# Designing a minibinder for a bacterial NFACT protein

The target is a bacterial NFACT RNA-binding domain-containing protein, and the sequence shown may be just one domain of it.

Target sequence: MMPEVFEYVLPGDWIVLAGKTDADNDRLSLKIAKSDDWWFHVRGMPGSHVILRAKKGVEPDRETLKRAAAIAAYHSKARNGGVVAVSCTQARYVSKPPGAKPGTVSIRKEIVLKVHPGIEER

Starting binder, 63 residues: QEEDEEEIIFGSLDAEKKTLEELREIVDYFLNRAERNPRKAEMNRASAETWRRYYEKKKAAEQ

The target's site combines strand residues (W39, H41 and T104 to I107), a loop from R43 to S48, and a charged stretch from R108 to E110. The binder lays a short strand alongside the target's V105 to I107, while its helices face the loop.

Structures and outcomes here are computed, with each change judged from a predicted interface rather than measured. Each variant makes replacements in the binder and is compared with the current lead, the best design so far.

## Variant 1: E6D, S12W, L13Q

The binder's E6 hydrogen-bonds to the target's S106 and rests against R108. S12 touches the target's D22, P46 and G47, and L13 meets T21, D22 and G47. What do a shorter acid, a large ring and an amide do here?

Result: The modelled interaction gets weaker, so the starting design remains the lead. D6 keeps its contacts and W12 reaches the target's K77, but W12 loses the hydrogen bond to G47, and Q13 leaves T21 and G47. Poorer contact with that patch may be the cost.

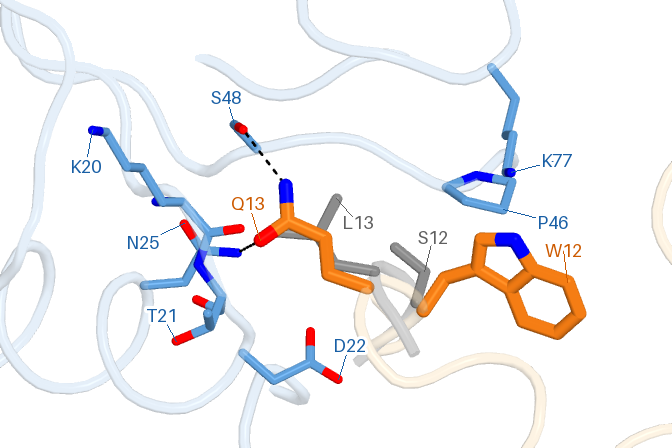
Close-up of S12W and L13Q near the target's T21, D22, P46 and K77, with old side chains gray, new ones orange and target residues blue. Only one of the repeated predictions is pictured each time, with dashes for its possible hydrogen bonds; the discussion ignores those that don't recur across predictions.

## Variant 2: E2D, I9V

The binder's E2 has no lasting contact. I9 sits in the strand, against the target's W39, H41, V105 and I107. What happens when both are shortened?

Result: Predicted affinity is higher, and this becomes the current lead. V9 gives up packing on the target's V105 but keeps the backbone bond to it and its other contacts. With D2 still free of the target, the likelier explanation is that valine, a good strand former, fits this hydrophobic spot more comfortably.

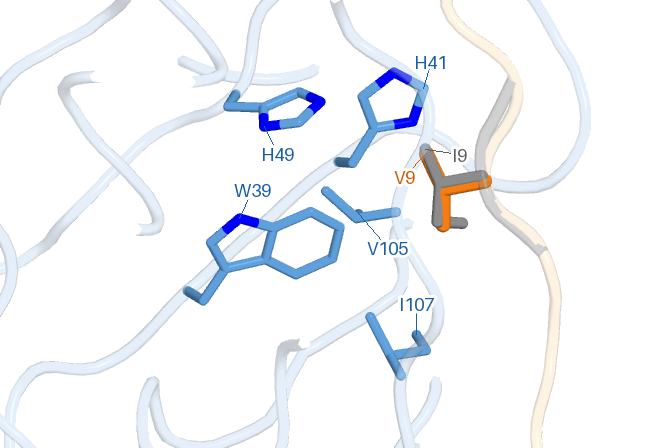
I9V among the target's W39, H41, V105 and I107.

## Variant 3: E7Q, K17E

The binder's strand residue E7 pairs with the target's I107 and forms a salt bridge with R43, but lies near the like-charged E110. K17, in a loop, makes no regular contact. How does shifting these charges play out?

Result: Predicted affinity is about the same, and neither replacement is kept. Q7 exchanges the salt bridge for a hydrogen bond to the target's E110, so losing an attraction may offset relieving a repulsion. E17 stays out of the interface.

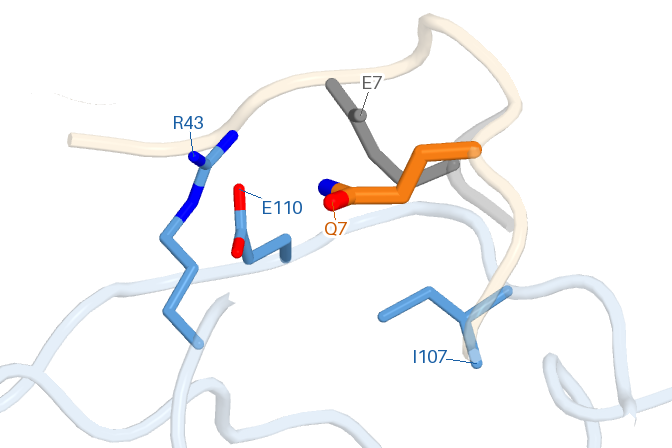
E7Q beside the target's R43, I107 and E110.

## Variant 4: E6Q, F30I, S47T

The binder's E6 touches the target's S106 and R108, while F30 and S47, one from each helix, lie against G44. What follows from removing a charge and adding branched side chains?

Result: The modelled interaction gets much weaker, and the lead stands. The binder has no reliable placement, so there are no contacts to interpret and no single replacement can be blamed.

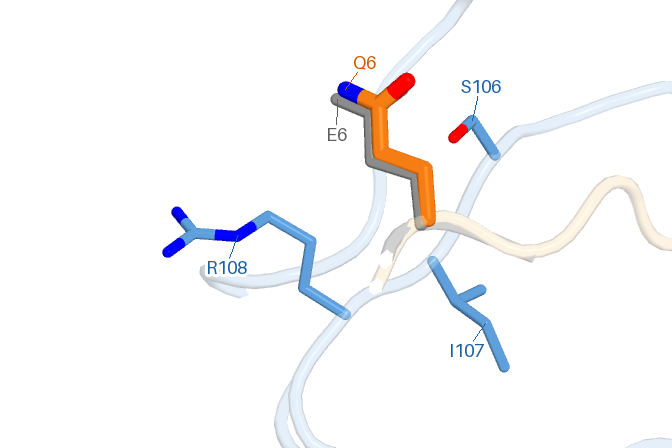
E6Q with the target's S106, I107 and R108.

## Variant 5: E7Q, A15P, K40R

The binder's E7 again lies between the target's R43 and E110. A15 grazes the target's P46, and K40 forms a salt bridge with E110 while sitting near R43. How does Q7 fare with these partners?

Result: The modelled interaction gets stronger, and all three replacements enter the lead. Q7 hydrogen-bonds to the target's E110, R40 keeps the salt bridge, and P15 settles against P46. Since E7Q brought no gain in variant 3, proline's packing and loop stiffening, arginine's reach, or the combination may be responsible.

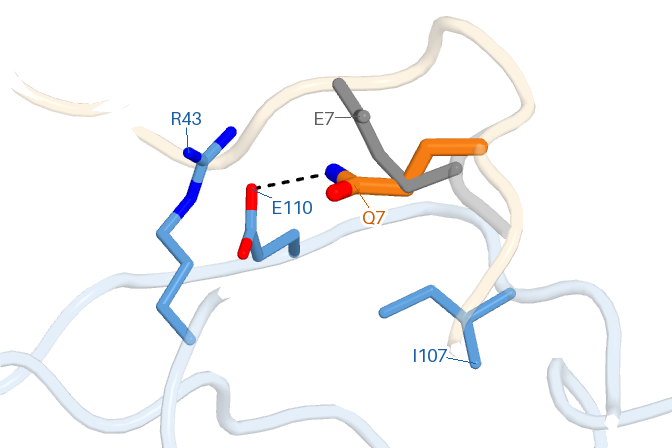
E7Q and the target's neighbouring R43, I107 and E110.

## Variant 6: L13P, N44Y

The binder's L13 rests on the target's T21 and G47 and makes a backbone hydrogen bond to D22. N44, in the second helix, hydrogen-bonds to the target's R43. What do rings do at these positions?

Result: Predicted affinity is far lower, and both replacements are dropped. P13 retains only the target's T21, and Y44 makes no lasting contact. Proline has no backbone NH to donate, which probably explains the lost bond to D22. Contacts along the binder's strand also shift.

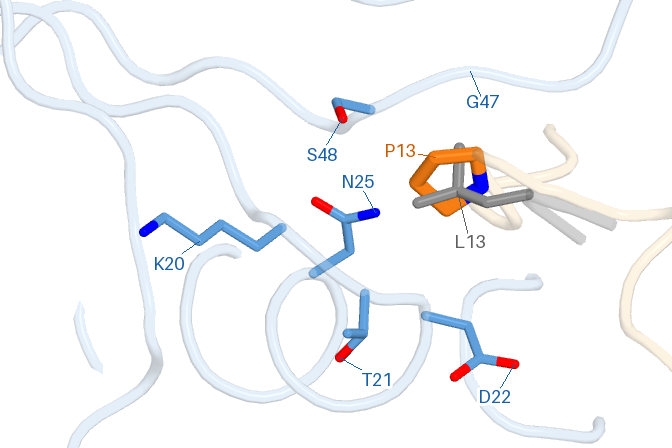
L13P near the target's T21, D22 and G47.

## Variant 7: V9L, R40V

The binder's V9 nestles against the target's W39, H41 and I107, and R40 pairs with E110. What if the first grows and the second becomes small and nonpolar?

Result: A much weaker modelled interaction leaves the lead unchanged. L9 loses its packing on the target's H41 and I107, suggesting that leucine's shape fits poorly. V40 cannot form the salt bridge, and the nearby binder residues M43 and N44 lose contacts too. Either replacement could account for the drop.

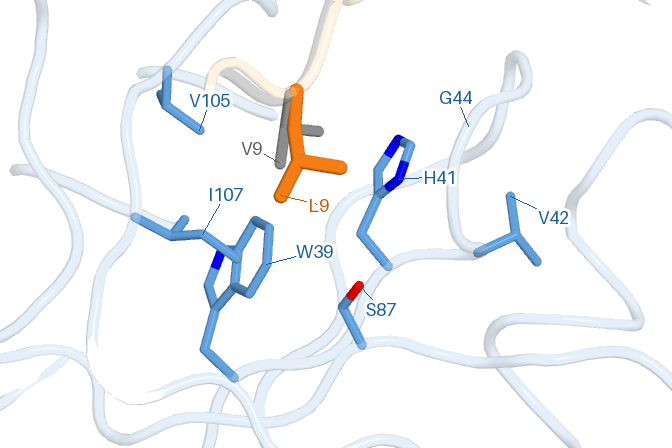
V9L with the target's W39, H41, V105 and I107.

## Variant 8: E6Y, Y54E

The binder's E6 hydrogen-bonds to the target's S106 and lies along R108. Y54, in the second helix, rests on the target's P46. What comes of swapping the acid and the ring?

Result: Predicted affinity is lower, so the swap is not kept. E54 gains a salt bridge with the target's K77 but leaves P46, and Y6 loses S106. An exposed charge pair seems not to repay these losses.

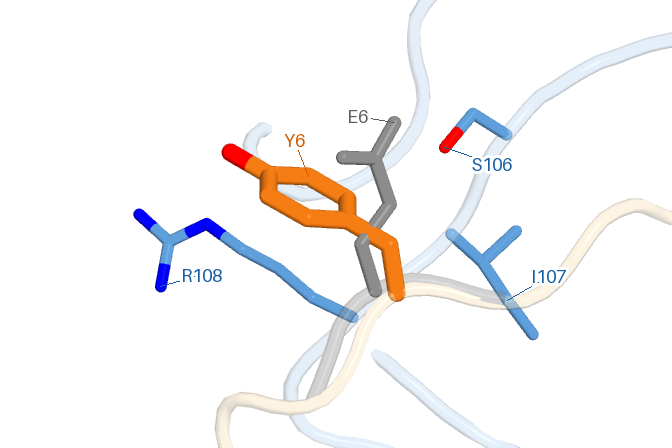
E6Y next to the target's S106, I107 and R108.

## Variant 9: D2H, E6D, S47T

In the current lead, the binder's D2 touches the target's K109, E6 meets S106 and R108, and S47 sits against G44. How do these modest changes add up?

Result: The modelled interaction gets weaker, and the lead holds. H2 leaves the target, and D6 loses S106, although it kept that bond in variant 1. T47 still touches the target's G44, but the binder's F30 no longer does, perhaps because the added methyl crowds that spot.

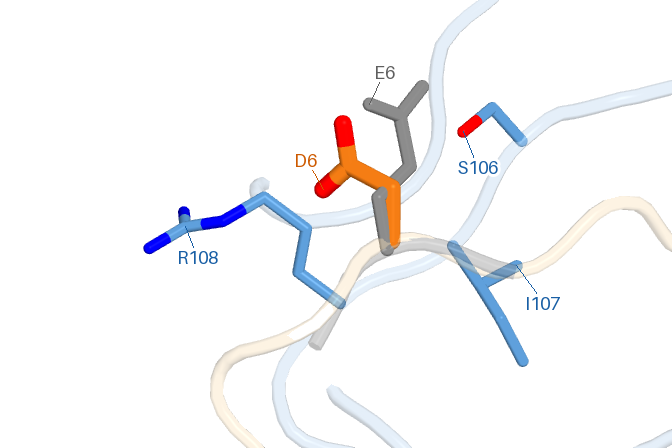
E6D alongside the target's S106, I107 and R108.

## Variant 10: Q1N, I8F, S47K

The binder's Q1 brushes the target's E110, I8 lies on S106, and S47 faces G44. What is the effect of a shorter first residue and larger side chains at 8 and 47?

Result: Predicted affinity is much lower, and nothing carries forward. No dependable binding position emerges, so contacts cannot explain the result. One possibility is that lysine is too long for the close approach to the target's G44, though F8 could also interfere.

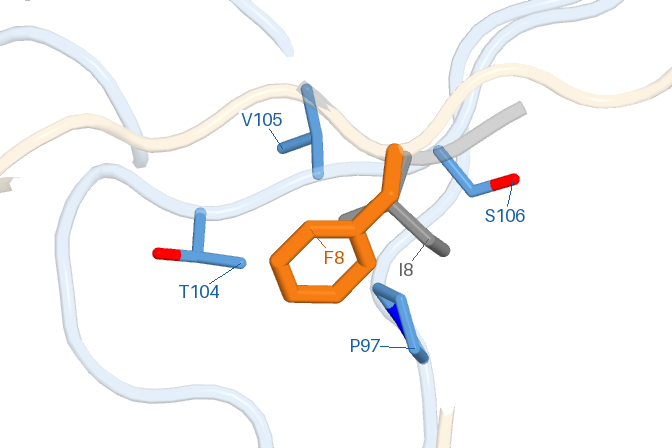
I8F near the target's P97, T104, V105 and S106.

## Variant 11: E5I, E22A

The binder's E5 only skims the target's I107 and R108. E22, in the first helix, forms a salt bridge with the target's K101. What happens when both become nonpolar?

Result: The modelled interaction is essentially unchanged, and the lead stays. I5 remains at the fringe, while A22 loses the target's K101. That salt bridge appears to contribute little, unless I5 masks its loss.

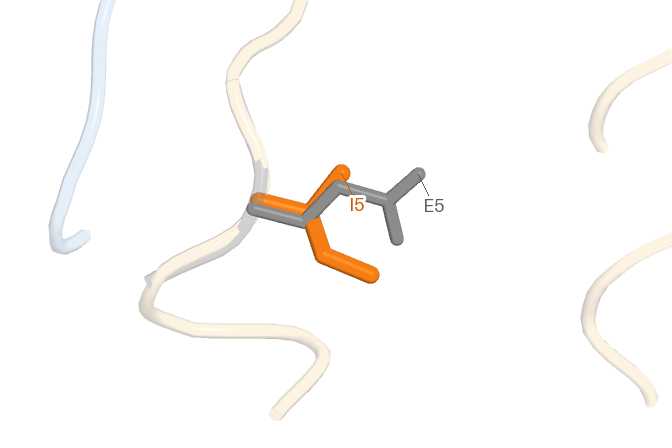
E5I, with no target residue close enough to be drawn.

## Variant 12: Q7E, R40W

The binder's Q7 and R40 both engage the target's E110, through a hydrogen bond and a salt bridge respectively. What do an acid and a bulky ring make of this site?

Result: Lower predicted affinity keeps the current lead in place. E7 regains the salt bridge with the target's R43, but W40 hardly touches the target. E110 now faces a like charge without its positive partner, a plausible reason for the decline.

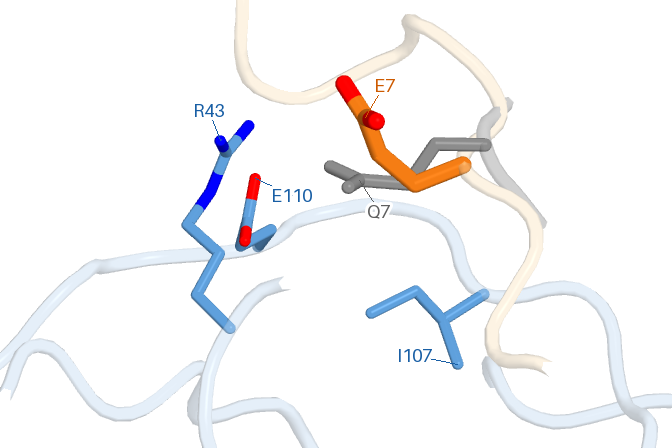
Q7E with the target's R43, I107 and E110.

## Variant 13: D2A, V9E, L13F

The binder's D2 touches the target's K109, V9 sits against W39, H41 and I107, and L13 covers T21 and G47. What follows from alanine at the tip, a charge in the strand and a ring in the loop?

Result: The modelled interaction gets weaker, and the variant is set aside. A2 keeps its contact, and F13 spreads onto the target's K20, S48 and K77. E9 hydrogen-bonds to the target's H41 and G44, but loses I107 and approaches the like-charged E110. Placing an acid in this hydrophobic spot probably outweighs the added contacts.

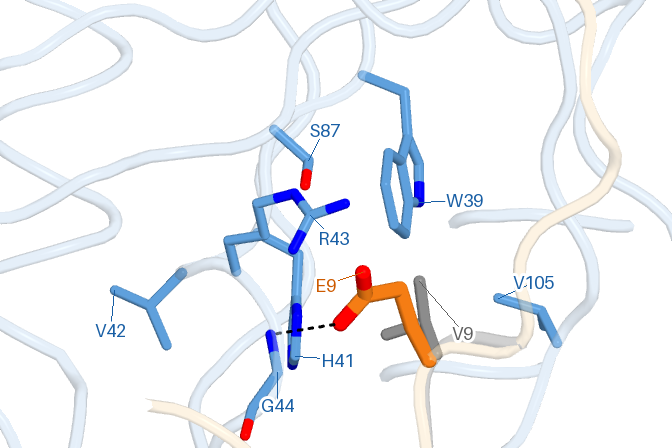
V9E among the target's W39, H41, G44 and V105.

## Variant 14: D2Q, F30Y

The binder's D2 rests against the target's K109, and F30 against G44. What do a longer, neutral side chain and an added hydroxyl bring?

Result: Predicted affinity is higher, making this the new lead. Q2 reaches the target's I111 as well as K109, while Y30 only grazes G44 and the binder's D4 loses its salt bridge with R108. Glutamine's reach may help, but its effect cannot be separated from that of Y30.

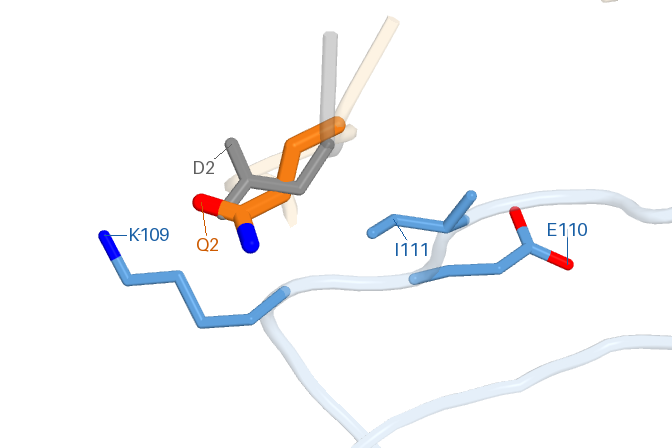
D2Q beside the target's K109, E110 and I111.

## Variant 15: Q1M, Q7W

The binder's Q1 lightly touches the target's E110. Q7 hydrogen-bonds to that residue and lies against I107. How do larger, more hydrophobic side chains fare?

Result: The modelled interaction gets far weaker, and both glutamines stay. M1 makes no lasting contact. W7 keeps its hydrogen bonds but packs against the target's R43 and E110 instead of I107. The ring may be too bulky here, though the contacts do not fully explain so large a drop.

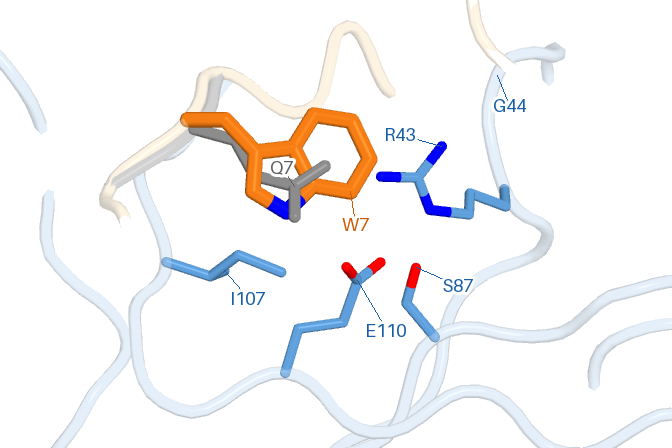
Q7W near the target's R43, I107 and E110.

## Variant 16: D4E, E6D, W51K

The binder's D4 forms a salt bridge with the target's K109, and E6 bonds to S106. W51 covers the target's M45 and P46 and hydrogen-bonds to the backbone of G44. What comes of resizing the acids and replacing the ring with lysine?

Result: Predicted affinity is much lower, so the lead is retained. E4 leaves the target, D6 loses S106, and K51 merely skims the loop. The binder's S47 and Y54 also lose their contacts, suggesting that tryptophan's broad face helps seat the whole helix.

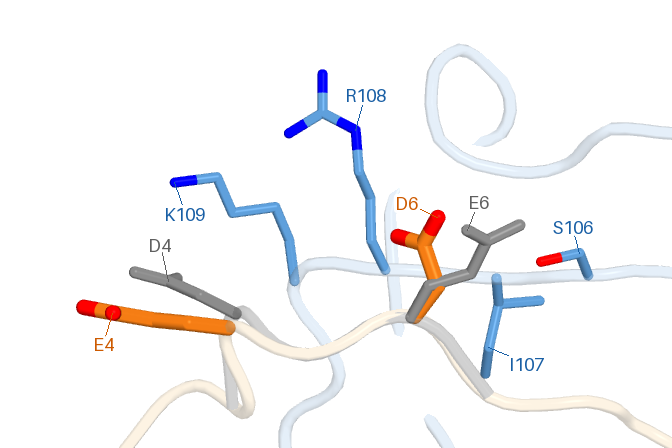
E6D and D4E along the target's S106 to K109.

## Variant 17: E3L, Q7H, Y54K

The binder's E3 pairs through its backbone with the target's K109 and E110. Q7 meets the target's I107 and E110, and Y54 lies on P46. What do leucine, histidine and lysine do in their places?

Result: The modelled interaction gets much weaker, and none is adopted. L3 loses the bond to the target's K109, while H7 keeps glutamine's contacts and adds R43. K54 still touches P46 but sits near the target's positive K77. Repulsion there may loosen the loop contacts, as the binder's P15 loses P46 and W51 loses M45.

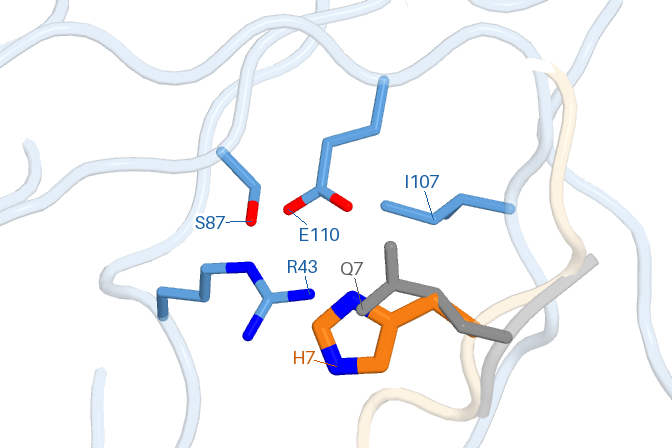
Q7H with the target's R43, I107 and E110.

## The final design

Variant 14 is the best overall, carrying E2Q, E7Q, I9V, A15P, F30Y and K40R relative to the start. Its predicted affinity is far higher than the starting design's, and its interface is modelled with confidence.

Final sequence: QQEDEEQIVFGSLDPEKKTLEELREIVDYYLNRAERNPRRAEMNRASAETWRRYYEKKKAAEQ

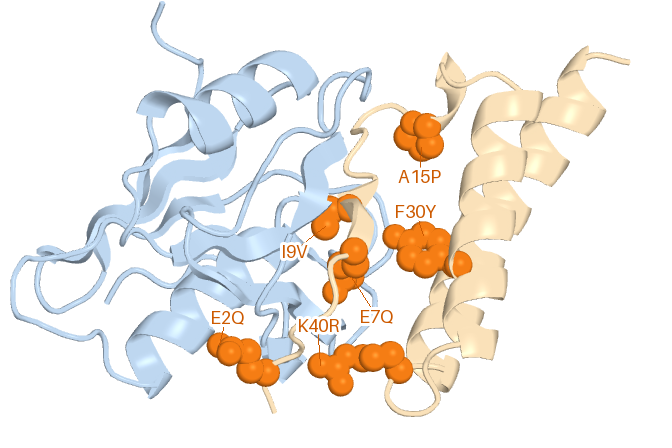
The final complex, with the target pale blue, the binder pale orange and side chains that differ from the start as orange spheres.

## What this target wants from a binder

Because replacements came in groups, preferences at single positions are inferences.

The predictions favor a binder strand paired with the target's V105 and I107, with compact, hydrophobic valine at binder position 9 against W39 and H41. The target's E110 suits neutral glutamine at binder position 7 together with a positive residue at 40. Along the target's S106 to I111, the favored binder residues are Q2, D4 and E6, and every variant replacing E6 has lower predicted affinity.

On the target's G44 to P46 loop, the predictions favor small serine at binder position 47, aromatic W51 and Y54, and proline at 15. The binder's L13 supplies packing on the target's T21 and G47 and a backbone bond to D22, while N44 offers a polar partner for R43. Binder positions 5, 17 and 22 appear more tolerant.

The predictions argue against leucine or an acid at binder position 9, rings at 7, proline at 13, nonpolar residues at 40, larger side chains at 47, and charges in place of the aromatics at 51 and 54. Extra contacts and salt bridges seem to offer little when they come at the expense of close packing.